A nanobody against ribosomal protein eL30

The surface covered by the nanobody was a patch of helices and loops, where aromatic and proline rings lay near several charged side chains. It belonged to the large ribosomal subunit protein eL30 from Thermoprotei. All structures and effects here came from prediction, not measurement, and real binding may differ.

Target sequence: MSSKTVSLDDEIRLLIKTGKVIIGAKRAVRALKIGKAKGVVIADKIPPWIEGDVLYYAKLGGVKVIRYGKTSYELGTTCGKPFPISTIAILDPGESRLLEEGE

Starting nanobody: QVQLQESGGGLVQAGGSLRLSCAASGSISSFNFIGWYRQAPGKEREFVAGIYGPDYILYADSVKGRFTISRDNDTVYLQMNSLKPEDTAVYYCAAARKNEGGDGDWKVYWGQGTQVTVSS

This is the structural model for those sequences.
Amino acid sequence: MSSKTVSLDDEIRLLIKTGKVIIGAKRAVRALKIGKAKGVVIADKIPPWIEGDVLYYAKLGGVKVIRYGKTSYELGTTCGKPFPISTIAILDPGESRLLEEGE
Amino acid sequence: QVQLQESGGGLVQAGGSLRLSCAASGSISSFNFIGWYRQAPGKEREFVAGIYGPDYILYADSVKGRFTISRDNDTVYLQMNSLKPEDTAVYYCAAARKNEGGDGDWKVYWGQGTQVTVSS
Repeated sequence: MSSKTVSLDDEIRLLIKTGKVIIGAKRAVRALKIGKAKGVVIADKIPPWIEGDVLYYAKLGGVKVIRYGKTSYELGTTCGKPFPISTIAILDPGESRLLEEGE
Repeated sequence: QVQLQESGGGLVQAGGSLRLSCAASGSISSFNFIGWYRQAPGKEREFVAGIYGPDYILYADSVKGRFTISRDNDTVYLQMNSLKPEDTAVYYCAAARKNEGGDGDWKVYWGQGTQVTVSS
């Protein structure tokens, strides 16, 4: 481990910068349904029907669910967007380590 | 169309204060976000502070405790205290609201920017 631990926010910023994502609950669920998503990030305290759909289709596809741990407002600011983000489908993680198996 | 107009920028010594204002030309009550971003030379634009919905406020870690965002009916403010040379940037007012058509469609508005320069 380097002298600095990379935060979840930093991994998400790297994902946005170097990877390929779909932002938005409806579009993210569609990506899960058709098998395009390799992972999905969800914010805390999102509408239950959105969380339910994400968890259901992620389970069906064997797709990793990453719980952000903060609100959609914080996720939006981390992604550099001036709007809240509840759900991000990961199509290509780029240089981000979000989809790597834990050691 | 909504227009956002920043004011209050200028030159200030380190440790000083400035108050930025952003006036909206249209209805501000329909925005889901209103707030501030900044861009220093050679860097990407970064979030500074914002108000989501009626009263959910966020600050970038680098400005917490020094900057305060507030608003009235048509105007959002950024009170900047204990300014540092690294706060030097063009500060942009930003607003966003959801377009008809559900998730994923956001209309984002940006102001022209106001220069803040903090000298040592």

Residues are numbered sequentially along each chain, not by an antibody scheme, and every mutation was in the binder. At the start, binder residues Tyr52, Tyr56 and Leu58 of CDR2 gathered around the target's helical Tyr73, with framework Phe47 against the target's Thr77. The target's Pro82, Phe83 and Pro84 loop was covered by the binder's Phe33 in CDR1, Tyr37 in the framework, and Trp106 and Val108 in CDR3. Each trial was made from, and compared with, the best design so far, called the working design.

The first trial put leucine in place of Tyr52 and isoleucine in place of Gly104, and predicted affinity fell sharply. Tyr52 had rested on the target's Tyr73 and Thr77, whereas Gly104 in CDR3 had no regular partner. The variant could not be placed reliably, so lost ring packing and a stiffer CDR3 both remained possible causes.

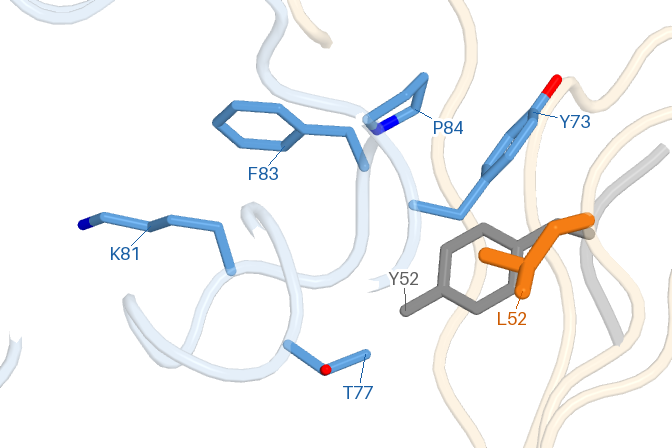
Leucine in place of Tyr52 near target Tyr73 and Thr77, with the old side chain gray, the new one orange and target residues blue. The close-ups each come from a single predicted structure, whose polar contacts are dashed; the description keeps to bonds found in a majority of the models.

With glycine in place of Phe33, serine in place of Tyr52, tryptophan in place of Tyr56 and glutamine in place of Asp103, the design was predicted to bind far worse. The three aromatics had covered the target's Pro82, Tyr73 and Thr77, while Asp103 in CDR3 only grazed its Ala25 and Lys26. No dependable pose emerged, and no single mutation could be blamed.

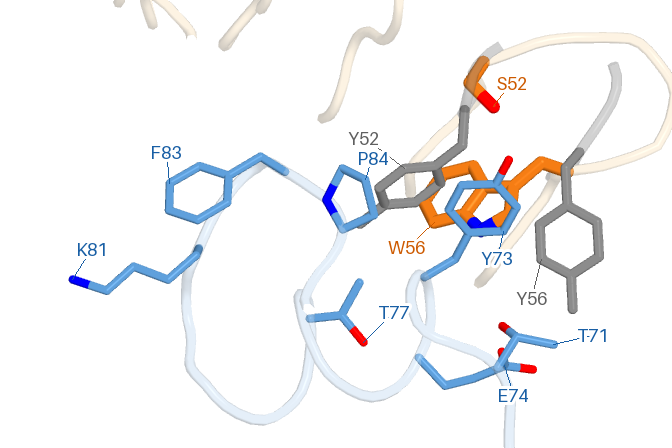
Tryptophan in place of Tyr56 and serine in place of Tyr52, laid onto the earlier pose near target Tyr73, Glu74 and Thr77.

Next came aspartate in place of Tyr52, phenylalanine in place of both Tyr56 and Trp106, and isoleucine in place of Leu58. The modelled interaction got weaker. This altered the CDR2 cluster on the target's Tyr73 and the ring on its Phe83 and Pro84. A carboxylate seemed a poor substitute for a packing ring, but the pose was too uncertain to tell.

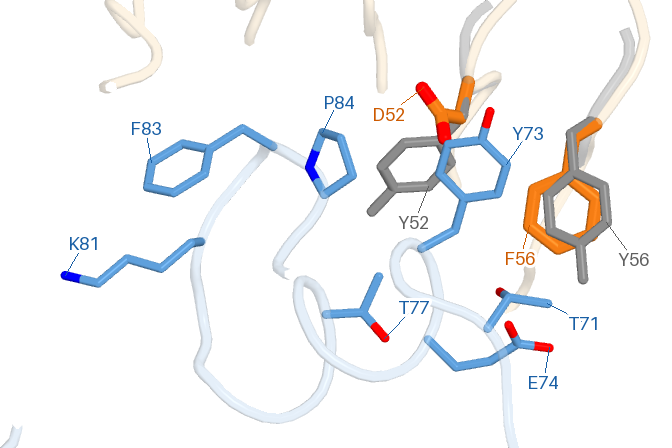
Aspartate in place of Tyr52 and phenylalanine in place of Tyr56, laid onto the earlier pose beside target Tyr73 and Thr77.

Phenylalanine in place of Leu58, on its own, was expected to make a much weaker binder. Leucine had lain against the target's Tyr73 and Glu74, and the variant had no convincing placement. Greasiness alone was evidently not enough, and the branched chain probably fitted this helix better than a flat ring.

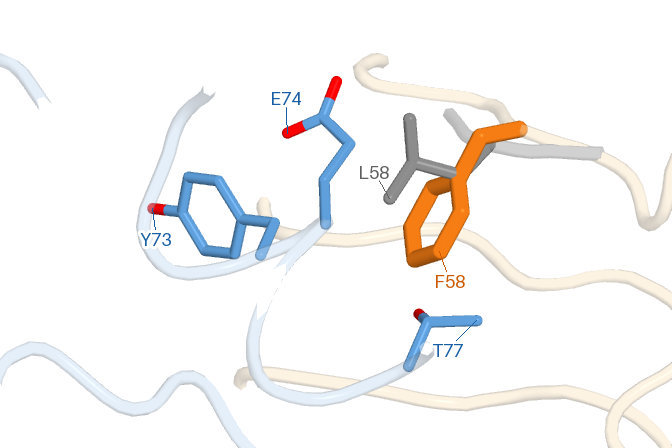
Phenylalanine in place of Leu58, with target Tyr73, Glu74 and Thr77.

Predicted affinity dropped steeply with serine in place of Tyr52, tyrosine in place of Leu58, proline in place of Gly104 and isoleucine in place of Val108. These mutations reshaped the contacts with the target's Tyr73 helix, constrained CDR3 and enlarged a side chain that had lain on target Pro82 and Phe83. Without a trustworthy pose, their effects could not be separated.

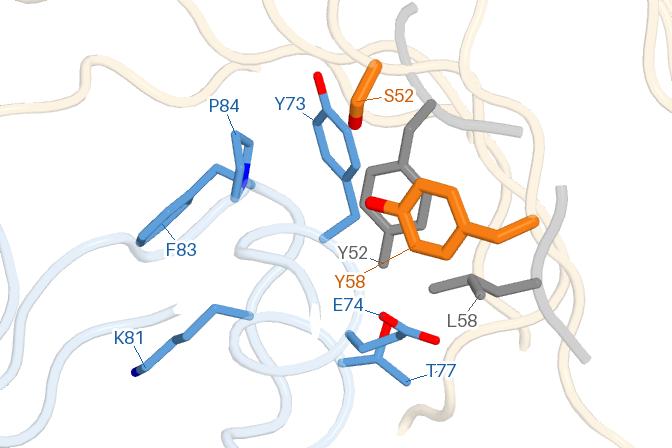
Tyrosine in place of Leu58 and serine in place of Tyr52, near target Tyr73, Glu74 and Thr77.

A variant with lysine in place of Tyr56 and glutamate in place of Asp103 was predicted to bind worse. Lysine still lay against the target's Tyr73, and the longer acid formed a salt bridge with its Lys26. An exposed ion pair often adds little, and this one may not have offset losing the ring at position 56.

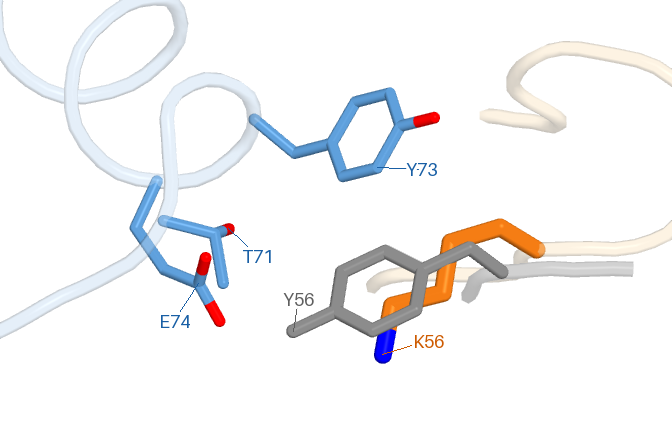
Lysine in place of Tyr56, beside target Thr71, Tyr73 and Glu74.

Glycine in place of Asp55 left predicted affinity about the same. Neither residue at this CDR2 position made lasting contact with the target. The starting sequence remained the working design.

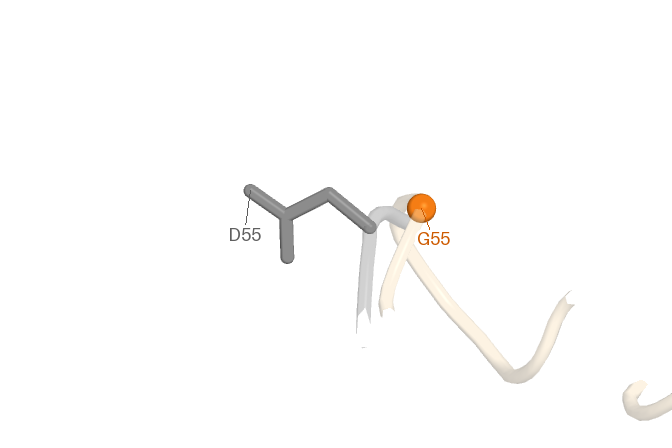
Glycine in place of Asp55, with no target residue near enough to draw.

With serine in place of Phe33 and aspartate in place of Gly101, the modelled interaction got stronger. Where phenylalanine had packed against the target's Pro82, serine made a hydrogen bond to its backbone, whose carbonyl suits a hydroxyl donor. Position 101 in CDR3 had no consistent contact either way. The serine offered the more visible explanation, but it was not tested alone, and both mutations entered the working design.

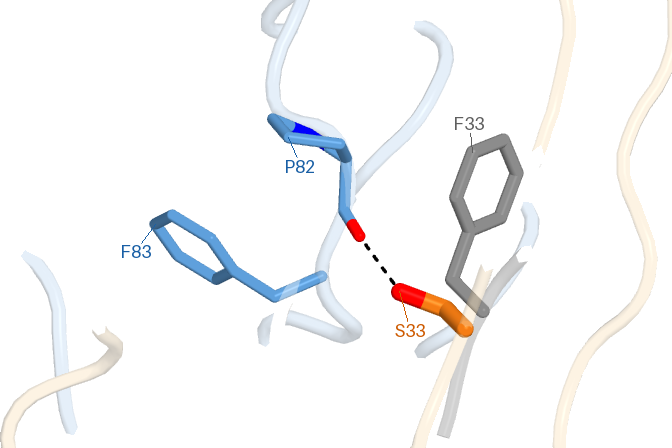
Serine in place of Phe33, next to target Pro82 and Phe83.

The following trial combined arginine in place of Ser33, serine in place of both Tyr52 and Ala96, and threonine in place of Val108, and was expected to be a far weaker binder. Ala96 in CDR3 and Val108 had both offered nonpolar surface to the target's Pro82 and Phe83. Making them polar, crowding position 33 or removing the Tyr52 ring could each have hurt, but no reliable pose was found.

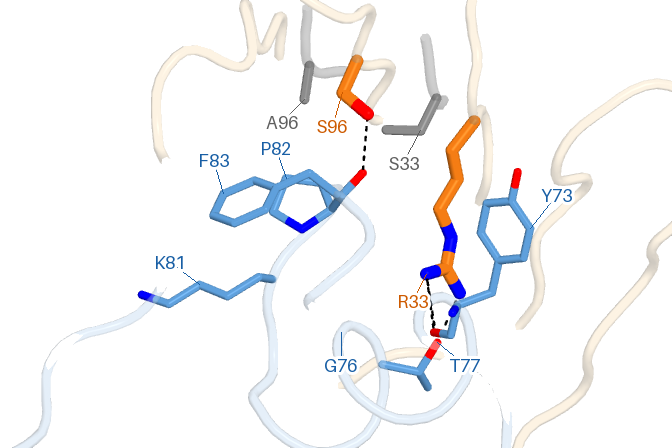
Arginine in place of Ser33 and serine in place of Ala96, near target Lys81, Pro82 and Phe83.

Leucine in place of Asn99 and aspartate in place of Gly102, both in CDR3, made no real difference to predicted affinity. Position 99 stayed free of the target. Asp102 came to rest against the target's Lys26, while the binder's Leu58 lost touch with target Tyr73, so a gain and a loss may have cancelled. Neither mutation was kept.

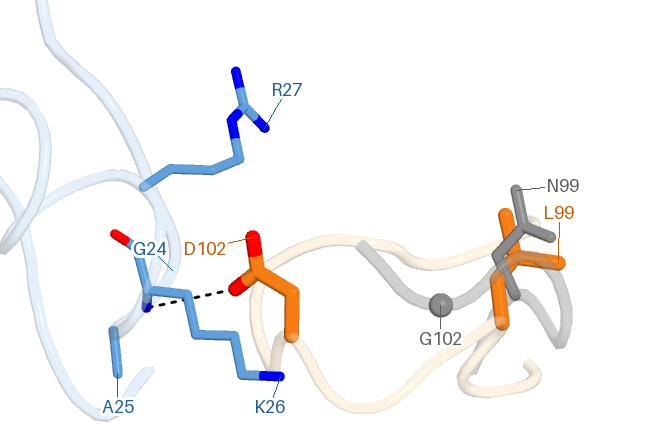
Aspartate in place of Gly102 and leucine in place of Asn99, with the old binder laid onto the new pose near target Lys26 and Arg27.

Predicted affinity fell with leucine in place of Tyr52, alanine in place of Tyr56, tyrosine in place of Leu58 and phenylalanine in place of Trp106. Positions 58 and 106 kept their partners, so a ring at 58 could be accommodated. Leu52 and Ala56 still touched the target's Tyr73, but the first no longer reached its Thr77 and the second lacked the hydrogen bond that Tyr56 had been making to its Glu74. Those losses plausibly contributed.

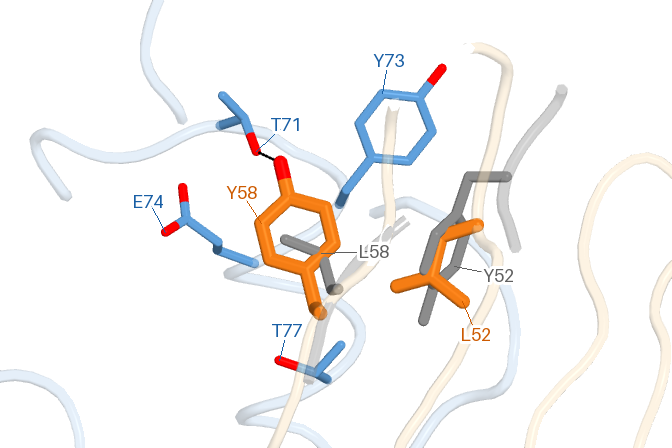
Tyrosine in place of Leu58 and leucine in place of Tyr52, with target Tyr73, Glu74 and Thr77.

Arginine in place of Gly53 was predicted to bind better and was carried forward. The glycine in CDR2 had made no steady contact, and the arginine merely brushed the target's Tyr73. So faint a contact did not explain the gain, which might instead have come from loop shape or charge.

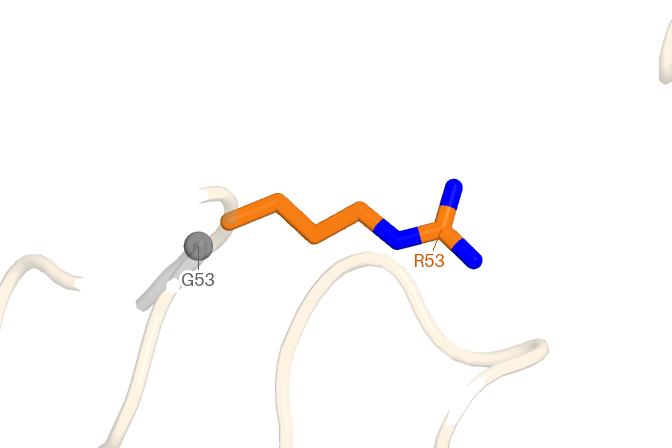
Arginine in place of Gly53, with no target residue close enough to be shown.

Aspartate in place of Ser33 made the modelled interaction much weaker. The hydrogen bond to the target's Pro82 backbone disappeared, leaving only glancing contacts with that loop and Tyr73. A charged carboxylate cannot donate to a carbonyl and is costly to shield from water, which probably made it unsuitable among these rings.

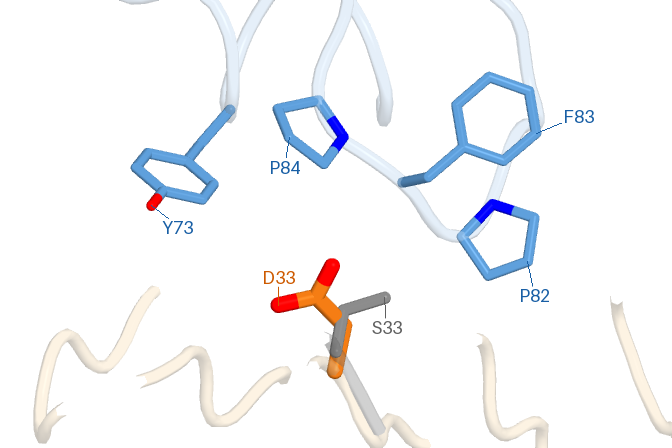
Aspartate in place of Ser33, near target Tyr73, Pro82, Phe83 and Pro84.

A design with phenylalanine in place of both Tyr52 and Val108, valine in place of Tyr56 and methionine in place of Trp106 was predicted to bind much worse. The original residues had packed on the target's Tyr73 and its Pro82 to Pro84 loop. All the replacements were hydrophobic, yet the pose became uncertain, hinting that shape or the tyrosine hydroxyls mattered too.

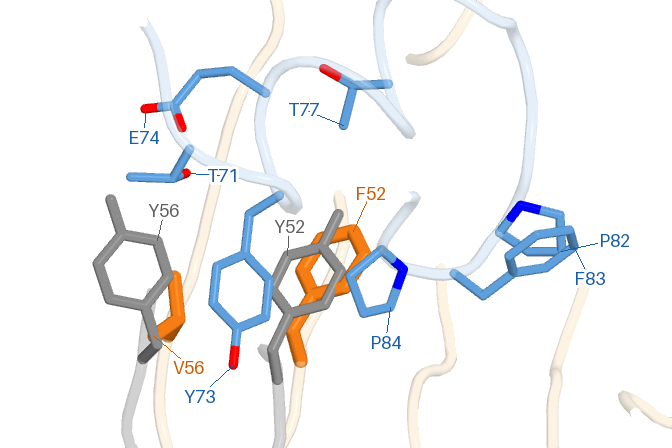
Phenylalanine in place of Tyr52 and valine in place of Tyr56, around target Tyr73, Glu74 and Thr77.

With methionine in place of Ile34, glycine in place of Asp55, aspartate in place of Gly102 and tyrosine in place of Trp106, predicted affinity rose. Position 34 in CDR1 and position 55 stayed out of contact. Asp102 lay against the target's Lys26, which glycine had only skimmed, and Tyr106 preserved the packing on its Phe83 and Pro84. The binder's Tyr37 also gained a hydrogen bond to the target's Lys81 backbone, and Ala96 regained contact with target Pro82. The smaller ring may have let the loop sit closer, though no mutation could be credited alone. All four joined the working design.

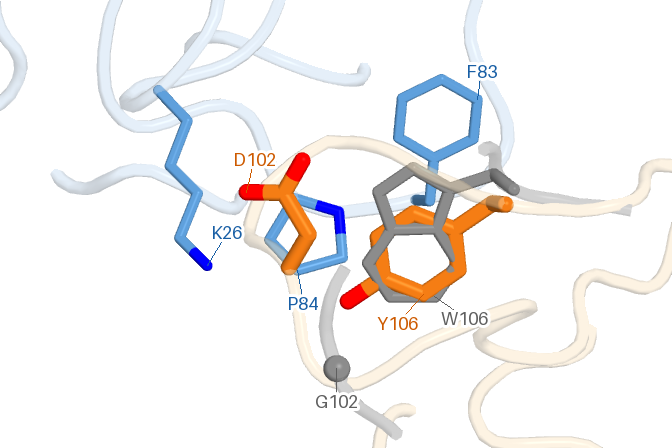
Tyrosine in place of Trp106 and aspartate in place of Gly102, with target Lys26, Phe83 and Pro84.

Histidine in place of Leu58 with asparagine in place of Tyr106 was expected to give a much weaker binder. Histidine touched the target's Glu74 and Thr77 but left its Tyr73. Asparagine scarcely reached target Phe83 and lost Pro84, and the binder's Ala96 came away from target Pro82. Both parts of the interface appeared to have lost nonpolar cover.

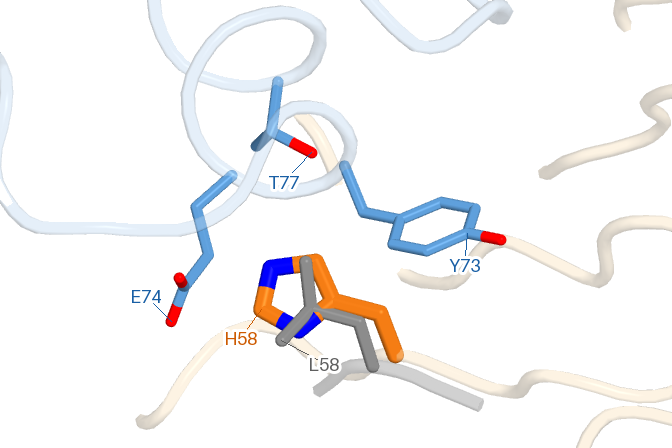
Histidine in place of Leu58, beside target Tyr73, Glu74 and Thr77.

The modelled interaction weakened with glycine in place of Pro54, serine in place of Ala96, threonine in place of Asn99 and glutamate in place of Lys107. Only position 96 was in regular contact, keeping the target's Phe83 and trading packing on its Pro82 for a backbone hydrogen bond. That trade may have been unfavorable, or the other mutations may have unsettled CDR2 and CDR3.

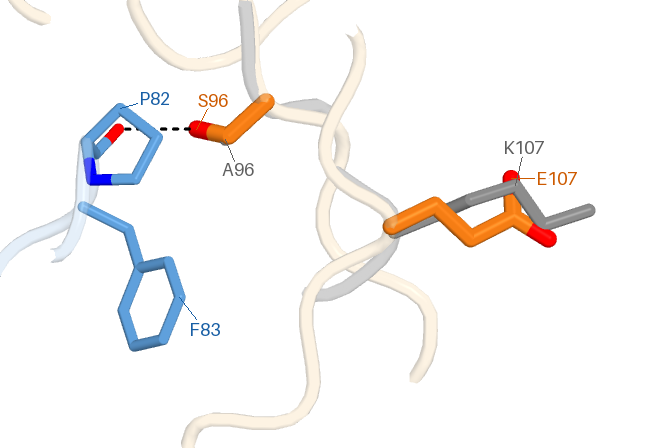
Serine in place of Ala96 and glutamate in place of Lys107, near target Pro82 and Phe83.

Isoleucine in place of Tyr52 lowered predicted affinity greatly. Isoleucine touched the same target residues as the tyrosine then did, Tyr73 and Pro84. New hydrogen bonds even appeared, from binder Arg53, Tyr56 and Asp103 to target Tyr73, Thr71 and the Ala25 backbone, respectively. The contacts thus did not explain the fall, although tyrosine may simply have filled the space better.

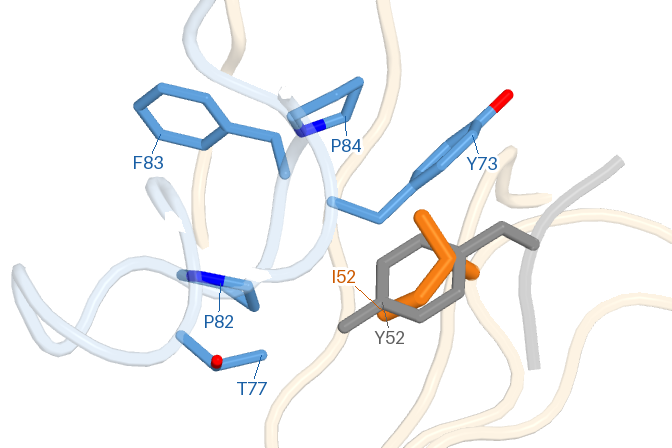
Isoleucine in place of Tyr52, with target Tyr73, Thr77 and Pro84.

The best design overall carried Ser33, Met34, Arg53, Gly55, Asp101, Asp102 and Tyr106. It was predicted to bind far better than the starting nanobody, with moderate confidence in the modelled interface.

Final nanobody: QVQLQESGGGLVQAGGSLRLSCAASGSISSFNSMGWYRQAPGKEREFVAGIYRPGYILYADSVKGRFTISRDNDTVYLQMNSLKPEDTAVYYCAAARKNEDDDGDYKVYWGQGTQVTVSS

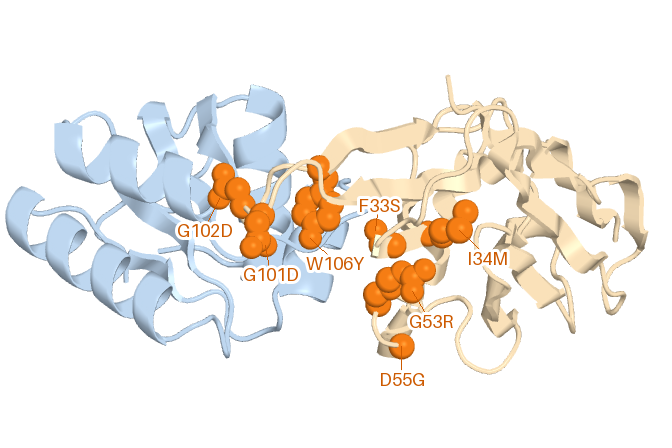
The final complex, with the target pale blue, the binder pale orange and side chains that differ from the start as orange spheres.

On the target's Tyr73 helix, the predictions favored tyrosine at binder position 52 and leucine at 58, each of which suffered badly from a single substitution. Tyr56 and Phe47 completed that packing, and arginine was preferred to glycine at 53 for unclear reasons. Over the target's Pro82 to Pro84 loop, the favored design had an aromatic ring at 106, small nonpolar residues at 94, 96 and 108, and framework Trp110, with Ser33 and Tyr37 hydrogen bonding to the backbone. At the rim, binder Glu44 and Asp105 formed salt bridges with target Lys17 and Arg27, Asp102 lay against target Lys26, and Asp103 hydrogen bonded to target Ser86. The predictions argued against an acid at 33, against replacing the central nonpolar side chains with polar ones, and against giving up well-fitted packing for an extra hydrogen bond or salt bridge.